# Substitutions in a nanobody modelled against an Arm DNA-binding domain-containing protein

Target, an Arm DNA-binding domain-containing protein from Burkholderiales: MPKRVSELTALQLKSLKNGVHNVGGVKGLYFKKTNTQARFFLRYSDVSGRHDFSLGSYPQLSLSQARKAAFETWQQINSGKDPIRETEEER

Starting nanobody (VHH), 118 residues: QVQLVETGGGLVQPGGSLKLSCAASGSIDRISVMGWYRQAPGKQRELVATMGIIVGTTSEDSVKGRFTISRDNAKNTVYLQMNSLKPEDTAVYYCNADVSRRTLEDYWGQGTQVTVSS

Predicted structure:
Amino acid sequence: MPKRVSELTALQLKSLKNGVHNVGGVKGLYFKKTNTQARFFLRYSDVSGRHDFSLGSYPQLSLSQARKAAFETWQQINSGKDPIRETEEER
Amino acid sequence: QVQLVETGGGLVQPGGSLKLSCAASGSIDRISVMGWYRQAPGKQRELVATMGIIVGTTSEDSVKGRFTISRDNAKNTVYLQMNSLKPEDTAVYYCNADVSRRTLEDYWGQGTQVTVSS
């Protein structure tokens, strides 16, 4: 039975090496780890190219919270909105 | 292309307060997360508090209830209000910003020293 190796668990996040990792669970959700920080970002593309949009820092932003934030961000992108501009007007 | 400048550090007695400021300048239109880290002597740099666009504020448990992160959108400045300071809060405090463009980039300030001692 094939296993989706890109859908990470919370335990697997703790053991990841430095670098950029596909998290799975939501399209375009990645985890970037360096020696000083770890954070989730959403990768998407539009007519101007690829964008890496930071969602927040781990571990204060949990895996489940990151997946929820990524889903909400996709809703904005799919409606033609820019996620950065949405915070200037409470939604 | 983003510059971060911290101010507000200093020497304070236990129980005192300080307010740190981090002003962002340059190509700031795509900043999506700002926050504060600190590094005490002999320790690794640790996250203190962040403020993001989608997910609001977060803070480390050890500072919860004592430190408050806030933002002035007109000035592109984040603040860290530090109350009830303890000697263990002594560290260099660094501002950090995530810039959400083609690739995710982050920028750091030079740091500001906070010393809590009688």

The site centred on the target strand running from R50 to S57, together with nearby strand residues K32, R39 and F41, helix residue A69, and loops carrying Q37, Q60 and I84. In the starting design, CDR3 lay along the central strand and paired two aspartates with target R39. CDR1 and CDR2 met target F53 and I84, while framework residues reached target Q37 and Q60.

All structures and effects on binding described here were computed, not measured. Nanobody positions are numbered sequentially, not by an antibody scheme. Each round modified the baseline, meaning the best design up to that point, and was compared with it.

Round 1. The CDR3 substitutions R102→Y and L104→H were expected to reduce affinity sharply, and neither was kept. R102 had made a backbone hydrogen bond to target R50, despite their like charges. L104 had rested against target R39, F41 and S54, with a backbone hydrogen bond to target K32. The variant could not be placed reliably on the target. A polar histidine may have been a poor replacement for leucine beside target F41, although the tyrosine could also have been responsible.

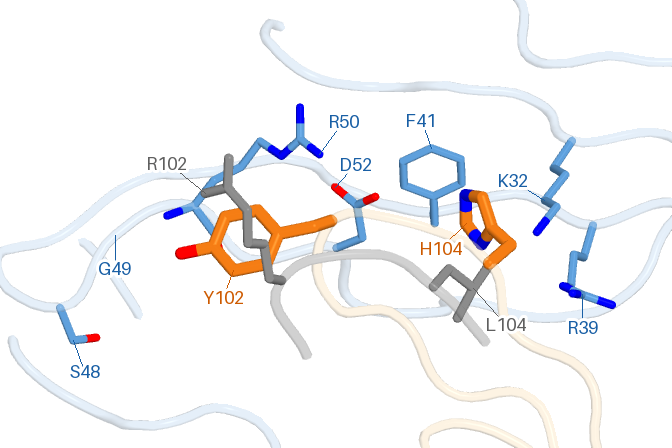
L104→H and R102→Y overlaid on the baseline pose near target K32, R39, F41 and R50, with old side chains in gray, new ones in orange and target residues in blue. Dashes in these pictures mark polar contacts in a single prediction; the description keeps to bonds found in a majority of the models.

Round 2. T103→E, in CDR3, was expected to enhance affinity greatly and gave a new baseline. The threonine had only grazed target R50 and D52, whereas the longer, negatively charged glutamate formed a salt bridge with target R50. Nanobody R102 also came to lie against that arginine. The likely benefit was a counter-charge in a place where two positive side chains had been close together.

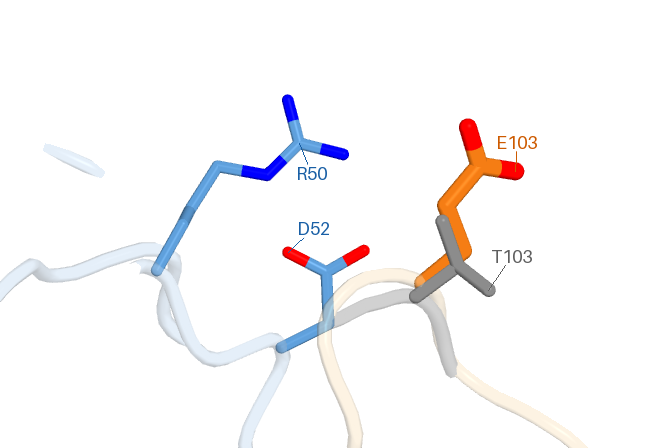
T103→E beside target R50 and D52.

Round 3. With R30→T in CDR1 and I53→R in CDR2, expected affinity fell steeply, so the baseline stood. R30 had formed a salt bridge with target D82 and leaned on target I84, while I53 had contacted target I84 and T87. No dependable pose emerged. Both substitutions altered the grip on one target loop, by shortening one side chain and charging the other, and their effects could not be separated.

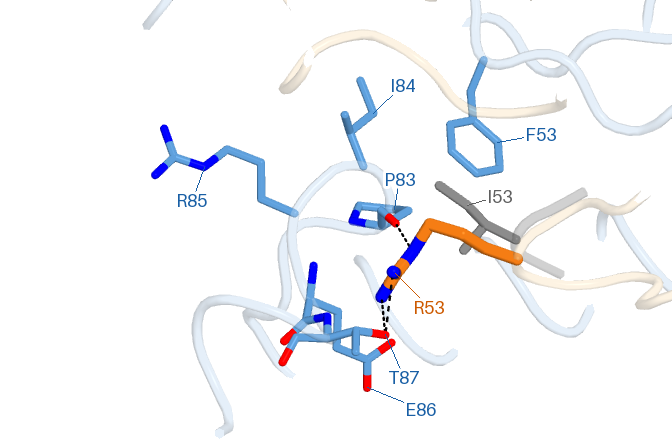
I53→R near target F53 and the loop from P83 to T87.

Round 4. A large loss of affinity was expected from the combination of R30→K, T58→Y, S59→T and S100→F, which was discarded. S100 in CDR3 had hydrogen-bonded to the backbone of target D52 and S54 and touched target F53, so a phenyl ring may have been too bulky that close to the strand. Lysine preserved the charge at position 30, and in CDR2 T58 and, faintly, S59 had met target Q60. Without a trustworthy model of the complex, no single cause could be assigned.

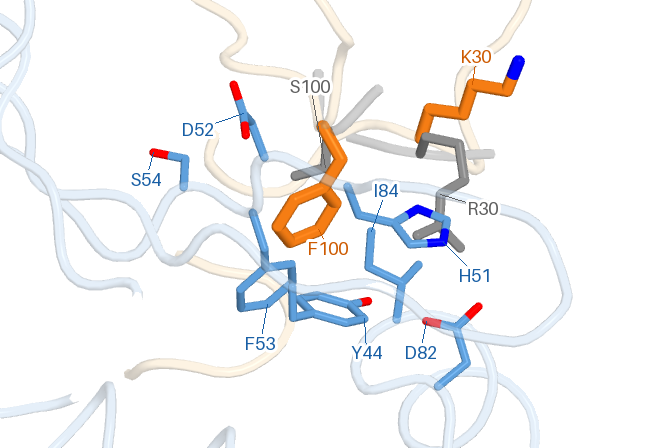
S100→F and R30→K overlaid on the baseline pose near target D52, F53, S54, D82 and I84.

Round 5. Together, V33→I, T58→F, R101→Y and R102→F were expected to reduce affinity substantially, and the baseline was unchanged. V33 in CDR1 had contacted target S54, and T58 had contacted target Q60. R101 had paired backbone to backbone with target D52, next to the contact of R102 with target R50. The variant's position was left unresolved. Three new aromatic rings may have suited these largely polar partners poorly.

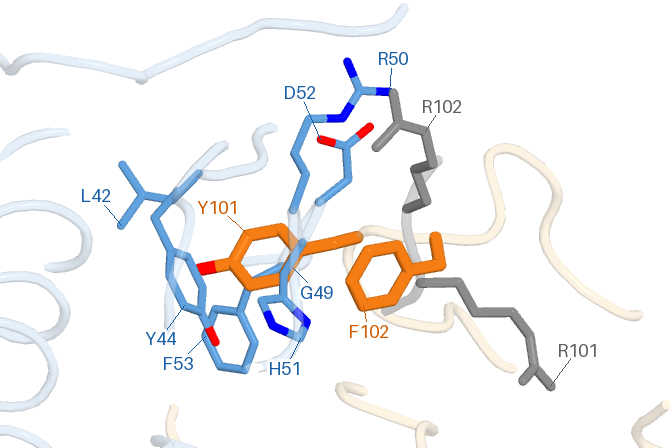
R101→Y and R102→F overlaid on the baseline pose along target R50, H51, D52 and F53.

Round 6. The pair R30→M and I54→F was expected to reduce affinity by a wide margin and was dropped. Methionine could not reproduce the salt bridge from R30 to target D82. In CDR2, I54 had sat against target F53 and A69, where strand meets helix, and a rigid ring may not have fitted there. Both explanations remained tentative, since no convincing complex was obtained.

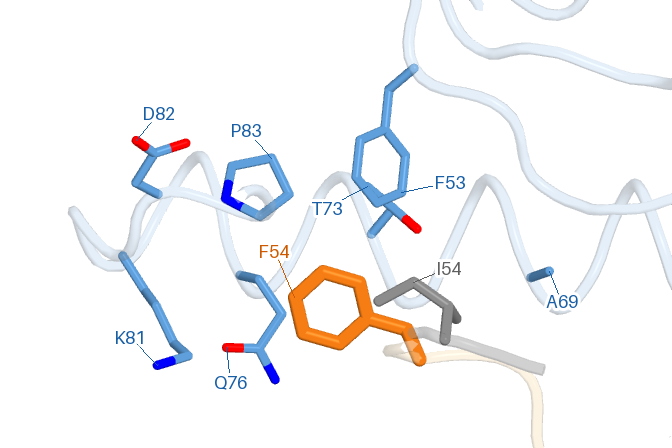
I54→F near target F53, A69, T73 and P83.

Round 7. On its own, D29→F in CDR1 was expected to reduce affinity markedly, and it was not retained. The aspartate had made only glancing contact with target I84, yet the variant had no well-defined binding mode. The contacts did not explain this result.

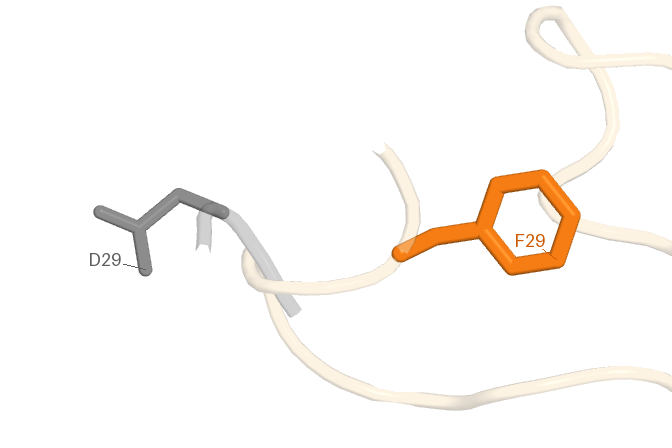
D29→F overlaid on the baseline pose, with no target residue close enough to be drawn.

Round 8. G52→S in CDR2 and S100→A in CDR3 were expected to enhance affinity, and both entered the baseline. The glycine had lacked a steady partner, but serine added a hydrogen bond to the backbone of target L55. A100 stayed against target F53 while giving up the serine's hydrogen bonds to the backbone of target D52 and S54. Elsewhere, nanobody I54 gained contact with target L55 and L104 with target D52, while Y37 lost a hydrogen bond to target S57. The hydroxyl at position 100 was evidently dispensable in this pairing, though neither substitution could be credited alone.

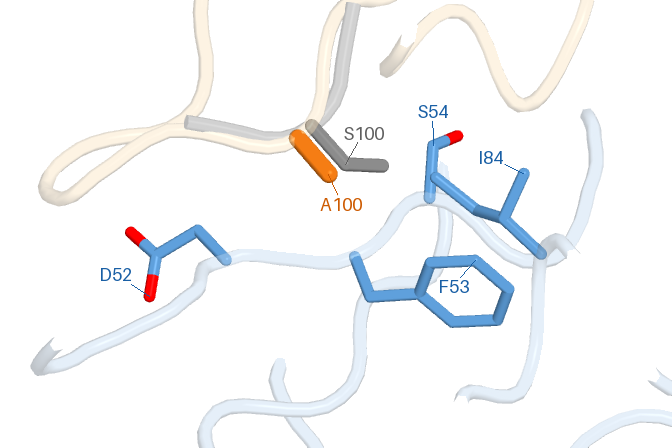
S100→A beside target D52, F53, S54 and I84.

Round 9. Expected affinity rose with D29→Y, I53→K, R101→G and L104→M, and all four were carried forward. Y29 lay against target I84 and R85, where aspartate had hardly reached. K53 kept the isoleucine's contact with target F53 and exchanged its packing against target I84 and T87 for a hydrogen bond to the I84 backbone. G101 preserved the main-chain bond to target D52, suggesting that the arginine side chain had not been needed for it. The flexible M104 retained target F41, D52 and S54 as partners and added target K32 and R39, with backbone hydrogen bonds to K32 and D52.

Nanobody A100 also reached target I84. The gain came despite the loss of the salt bridge from R30 to target D82, and of packing by I54 on target L55 and by R102 on target R50. Given round 7, a ring at position 29 was not sufficient in itself, and the tyrosine hydroxyl or the accompanying changes may have mattered.

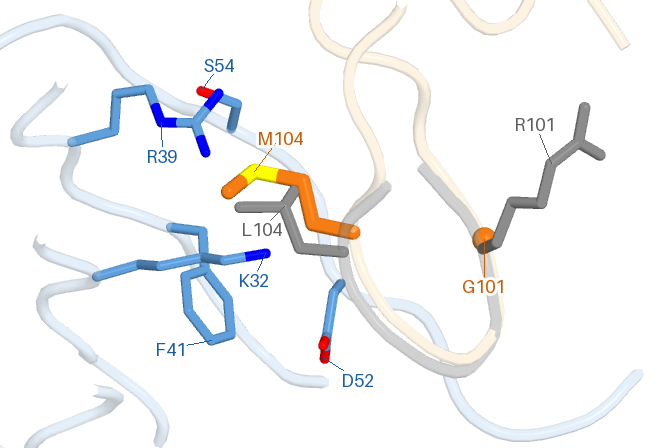
L104→M and R101→G near target K32, R39, F41, D52 and S54.

Round 10. S32→Y in CDR1, combined with A100→G, was expected to reduce affinity severely and was set aside. S32 had touched target F53 and hydrogen-bonded to the backbone of target S54, while the A100 methyl group had met target F53 and I84. The modelling settled on no reliable arrangement. Tyrosine may have crowded the strand, and glycine would have removed a small nonpolar contact and loosened CDR3.

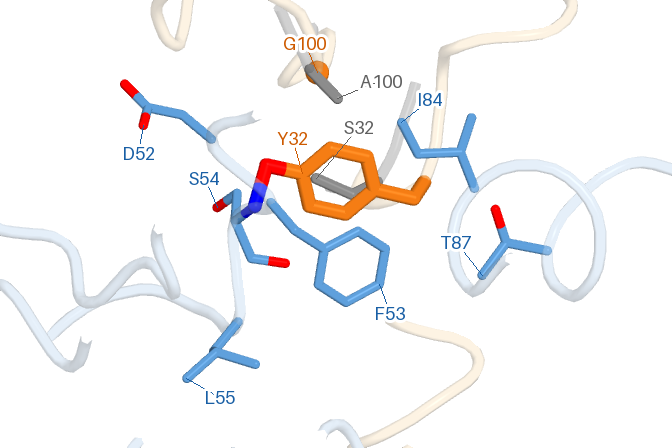
S32→Y and A100→G near target F53, S54, L55 and I84.

Round 11. Affinity was expected to drop far below the baseline with S32→R and R102→P, so neither was adopted. Arginine put a long, charged side chain where serine had fitted against target F53 and the S54 backbone. Proline removed the like-charge pairing with target R50, but may have distorted CDR3 beside the bond from G101 to target D52. The pose was too uncertain to distinguish these possibilities.

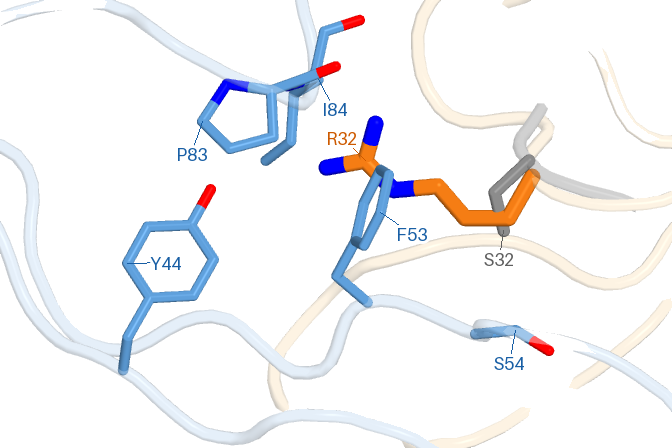
S32→R overlaid on the baseline pose near target Y44, F53, S54 and I84.

Round 12. The set Y29→L, R30→Y, D98→W and D106→Q was expected to reduce affinity heavily, leaving the baseline in place. In CDR3, D98 and D106 had each formed a salt bridge with target R39, and D98 had also hydrogen-bonded to target S54. Removing both charges was a plausible cause, but the two CDR1 contacts with target I84 were altered at the same time. No credible docking resulted.

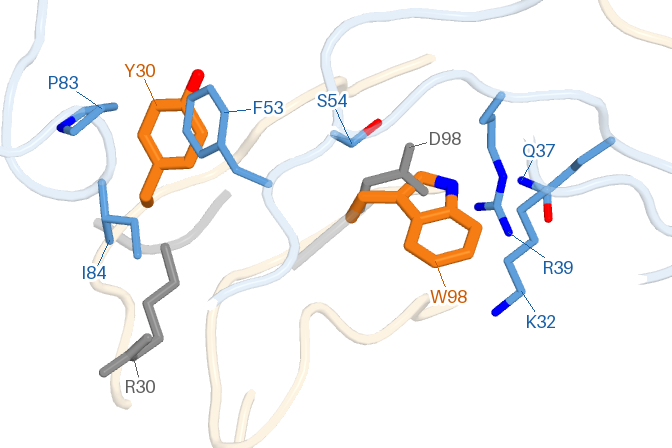
D98→W and R30→Y overlaid on the baseline pose near target R39, F53, S54 and I84.

Round 13. K53→Y, T58→L, D98→N and D106→E were expected to bring a large reduction in affinity and were not kept. The nanobody shifted on the target. Y53 met target E86 instead of F53 and the I84 backbone, and L58 met target L61 instead of Q60. E106 maintained a salt bridge to target R39, but the neutral N98 merely touched target S54, without the aspartate's salt bridge or hydrogen bond. Nanobody Y29 also lost target I84, and Y37 lost target Q37. One remaining acid beside target R39 apparently could not offset these losses.

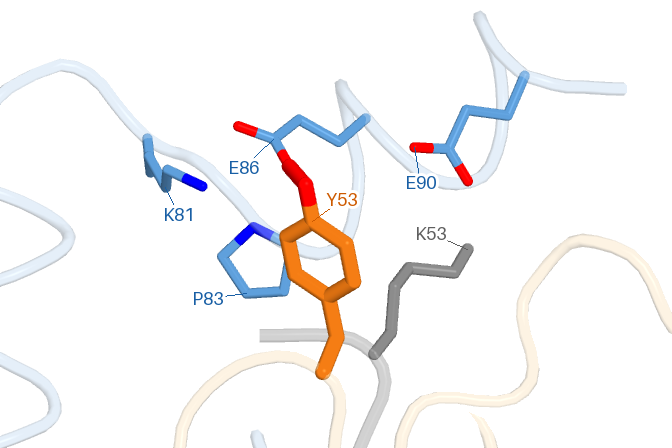
K53→Y near target K81, P83, E86 and E90, with the earlier nanobody overlaid on the new pose.

Round 14. Introducing D98→R, G101→V, R102→K and D106→S was expected to reduce affinity strongly, and the baseline was retained. Both acidic partners of target R39 were removed, one for a positive charge likely to repel it. Valine added a branched side chain where the backbone paired with target D52, and lysine left a like charge near target R50. The variant yielded no firm pose in which to check these inferences.

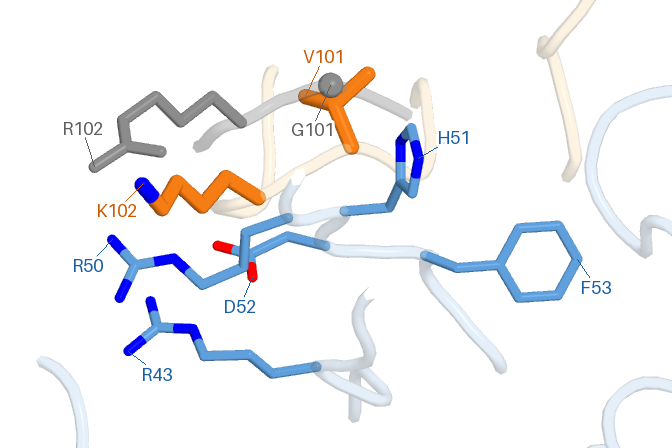
G101→V and R102→K overlaid on the baseline pose along target R50, H51, D52 and F53.

Round 15. T58→H was expected to leave affinity essentially unchanged and did not displace the baseline. Histidine rested on target Q60 as threonine had, and framework E60 gained some packing with the same glutamine. This position seemed to tolerate a larger polar side chain without profiting from it.

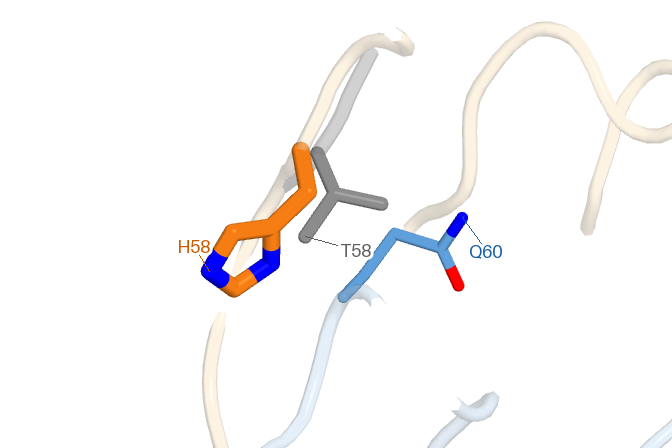
T58→H beside target Q60.

Round 16. S32→L with A100→M was expected to reduce affinity considerably and was discarded. L32 contacted target F53, S54 and I84 but lacked the serine's hydrogen bond to the S54 backbone. M100 extended beyond target F53 and I84 to reach target Y44 and H51, and D106 gained a hydrogen bond to target Q37. However, nanobody Y29 lost contact with both target I84 and R85. The larger side chains may have pushed CDR1 away from that loop, outweighing their added packing.

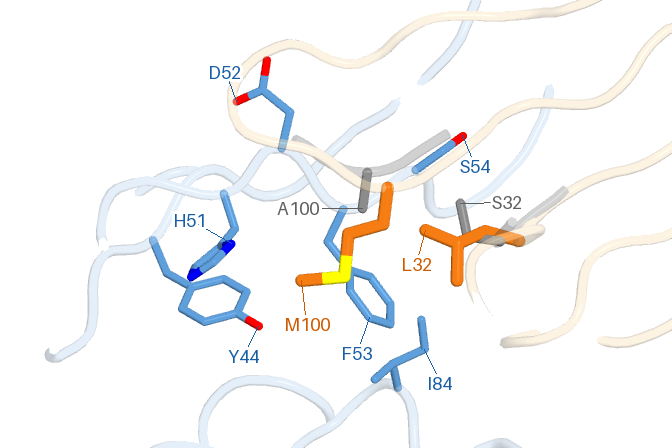
A100→M and S32→L near target Y44, H51, F53, S54 and I84.

The best design overall was that of round 9, which carried D29→Y, G52→S, I53→K, S100→A, R101→G, T103→E and L104→M. Its interface was modelled with confidence, and its expected affinity was far higher than that of the starting nanobody.

Final sequence: QVQLVETGGGLVQPGGSLKLSCAASGSIYRISVMGWYRQAPGKQRELVATMSKIVGTTSEDSVKGRFTISRDNAKNTVYLQMNSLKPEDTAVYYCNADVAGREMEDYWGQGTQVTVSS

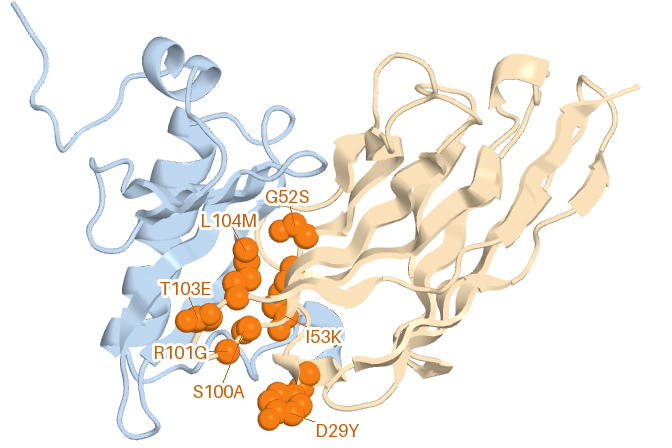
The final complex, with the target in pale blue, the nanobody in pale orange and side chains that differ from the start as orange spheres.

For this target, the predictions favored a nanobody that followed the central strand closely, with hydrogen bonds from S32, S52 and G101 to the backbone of target S54, L55 and D52, respectively. Around target F53 and I84, they favored small side chains at positions 32 and 100, isoleucine at 54, lysine at 53, and Y29 and R30 against the loop. The target's basic residues were best met by aspartates at 98 and 106 for R39, a flexible nonpolar side chain at 104 for K32, R39 and F41, and glutamate at 103 near R50. That glutamate was the only gain isolated by a single substitution, although its salt bridge was not among the final model's steady contacts. Framework Y37 and E60, with N96 in CDR3, supplied hydrogen bonds to target Q37 and Q60.

The predictions disfavored variants with bulk at position 32 or 100, loss of the acid at 98, or replacement of R30, though each of these came with other changes. Phenylalanine at 29 was disfavored on its own. Overall, close backbone pairing and complementary charge fared better than filling the interface with larger side chains.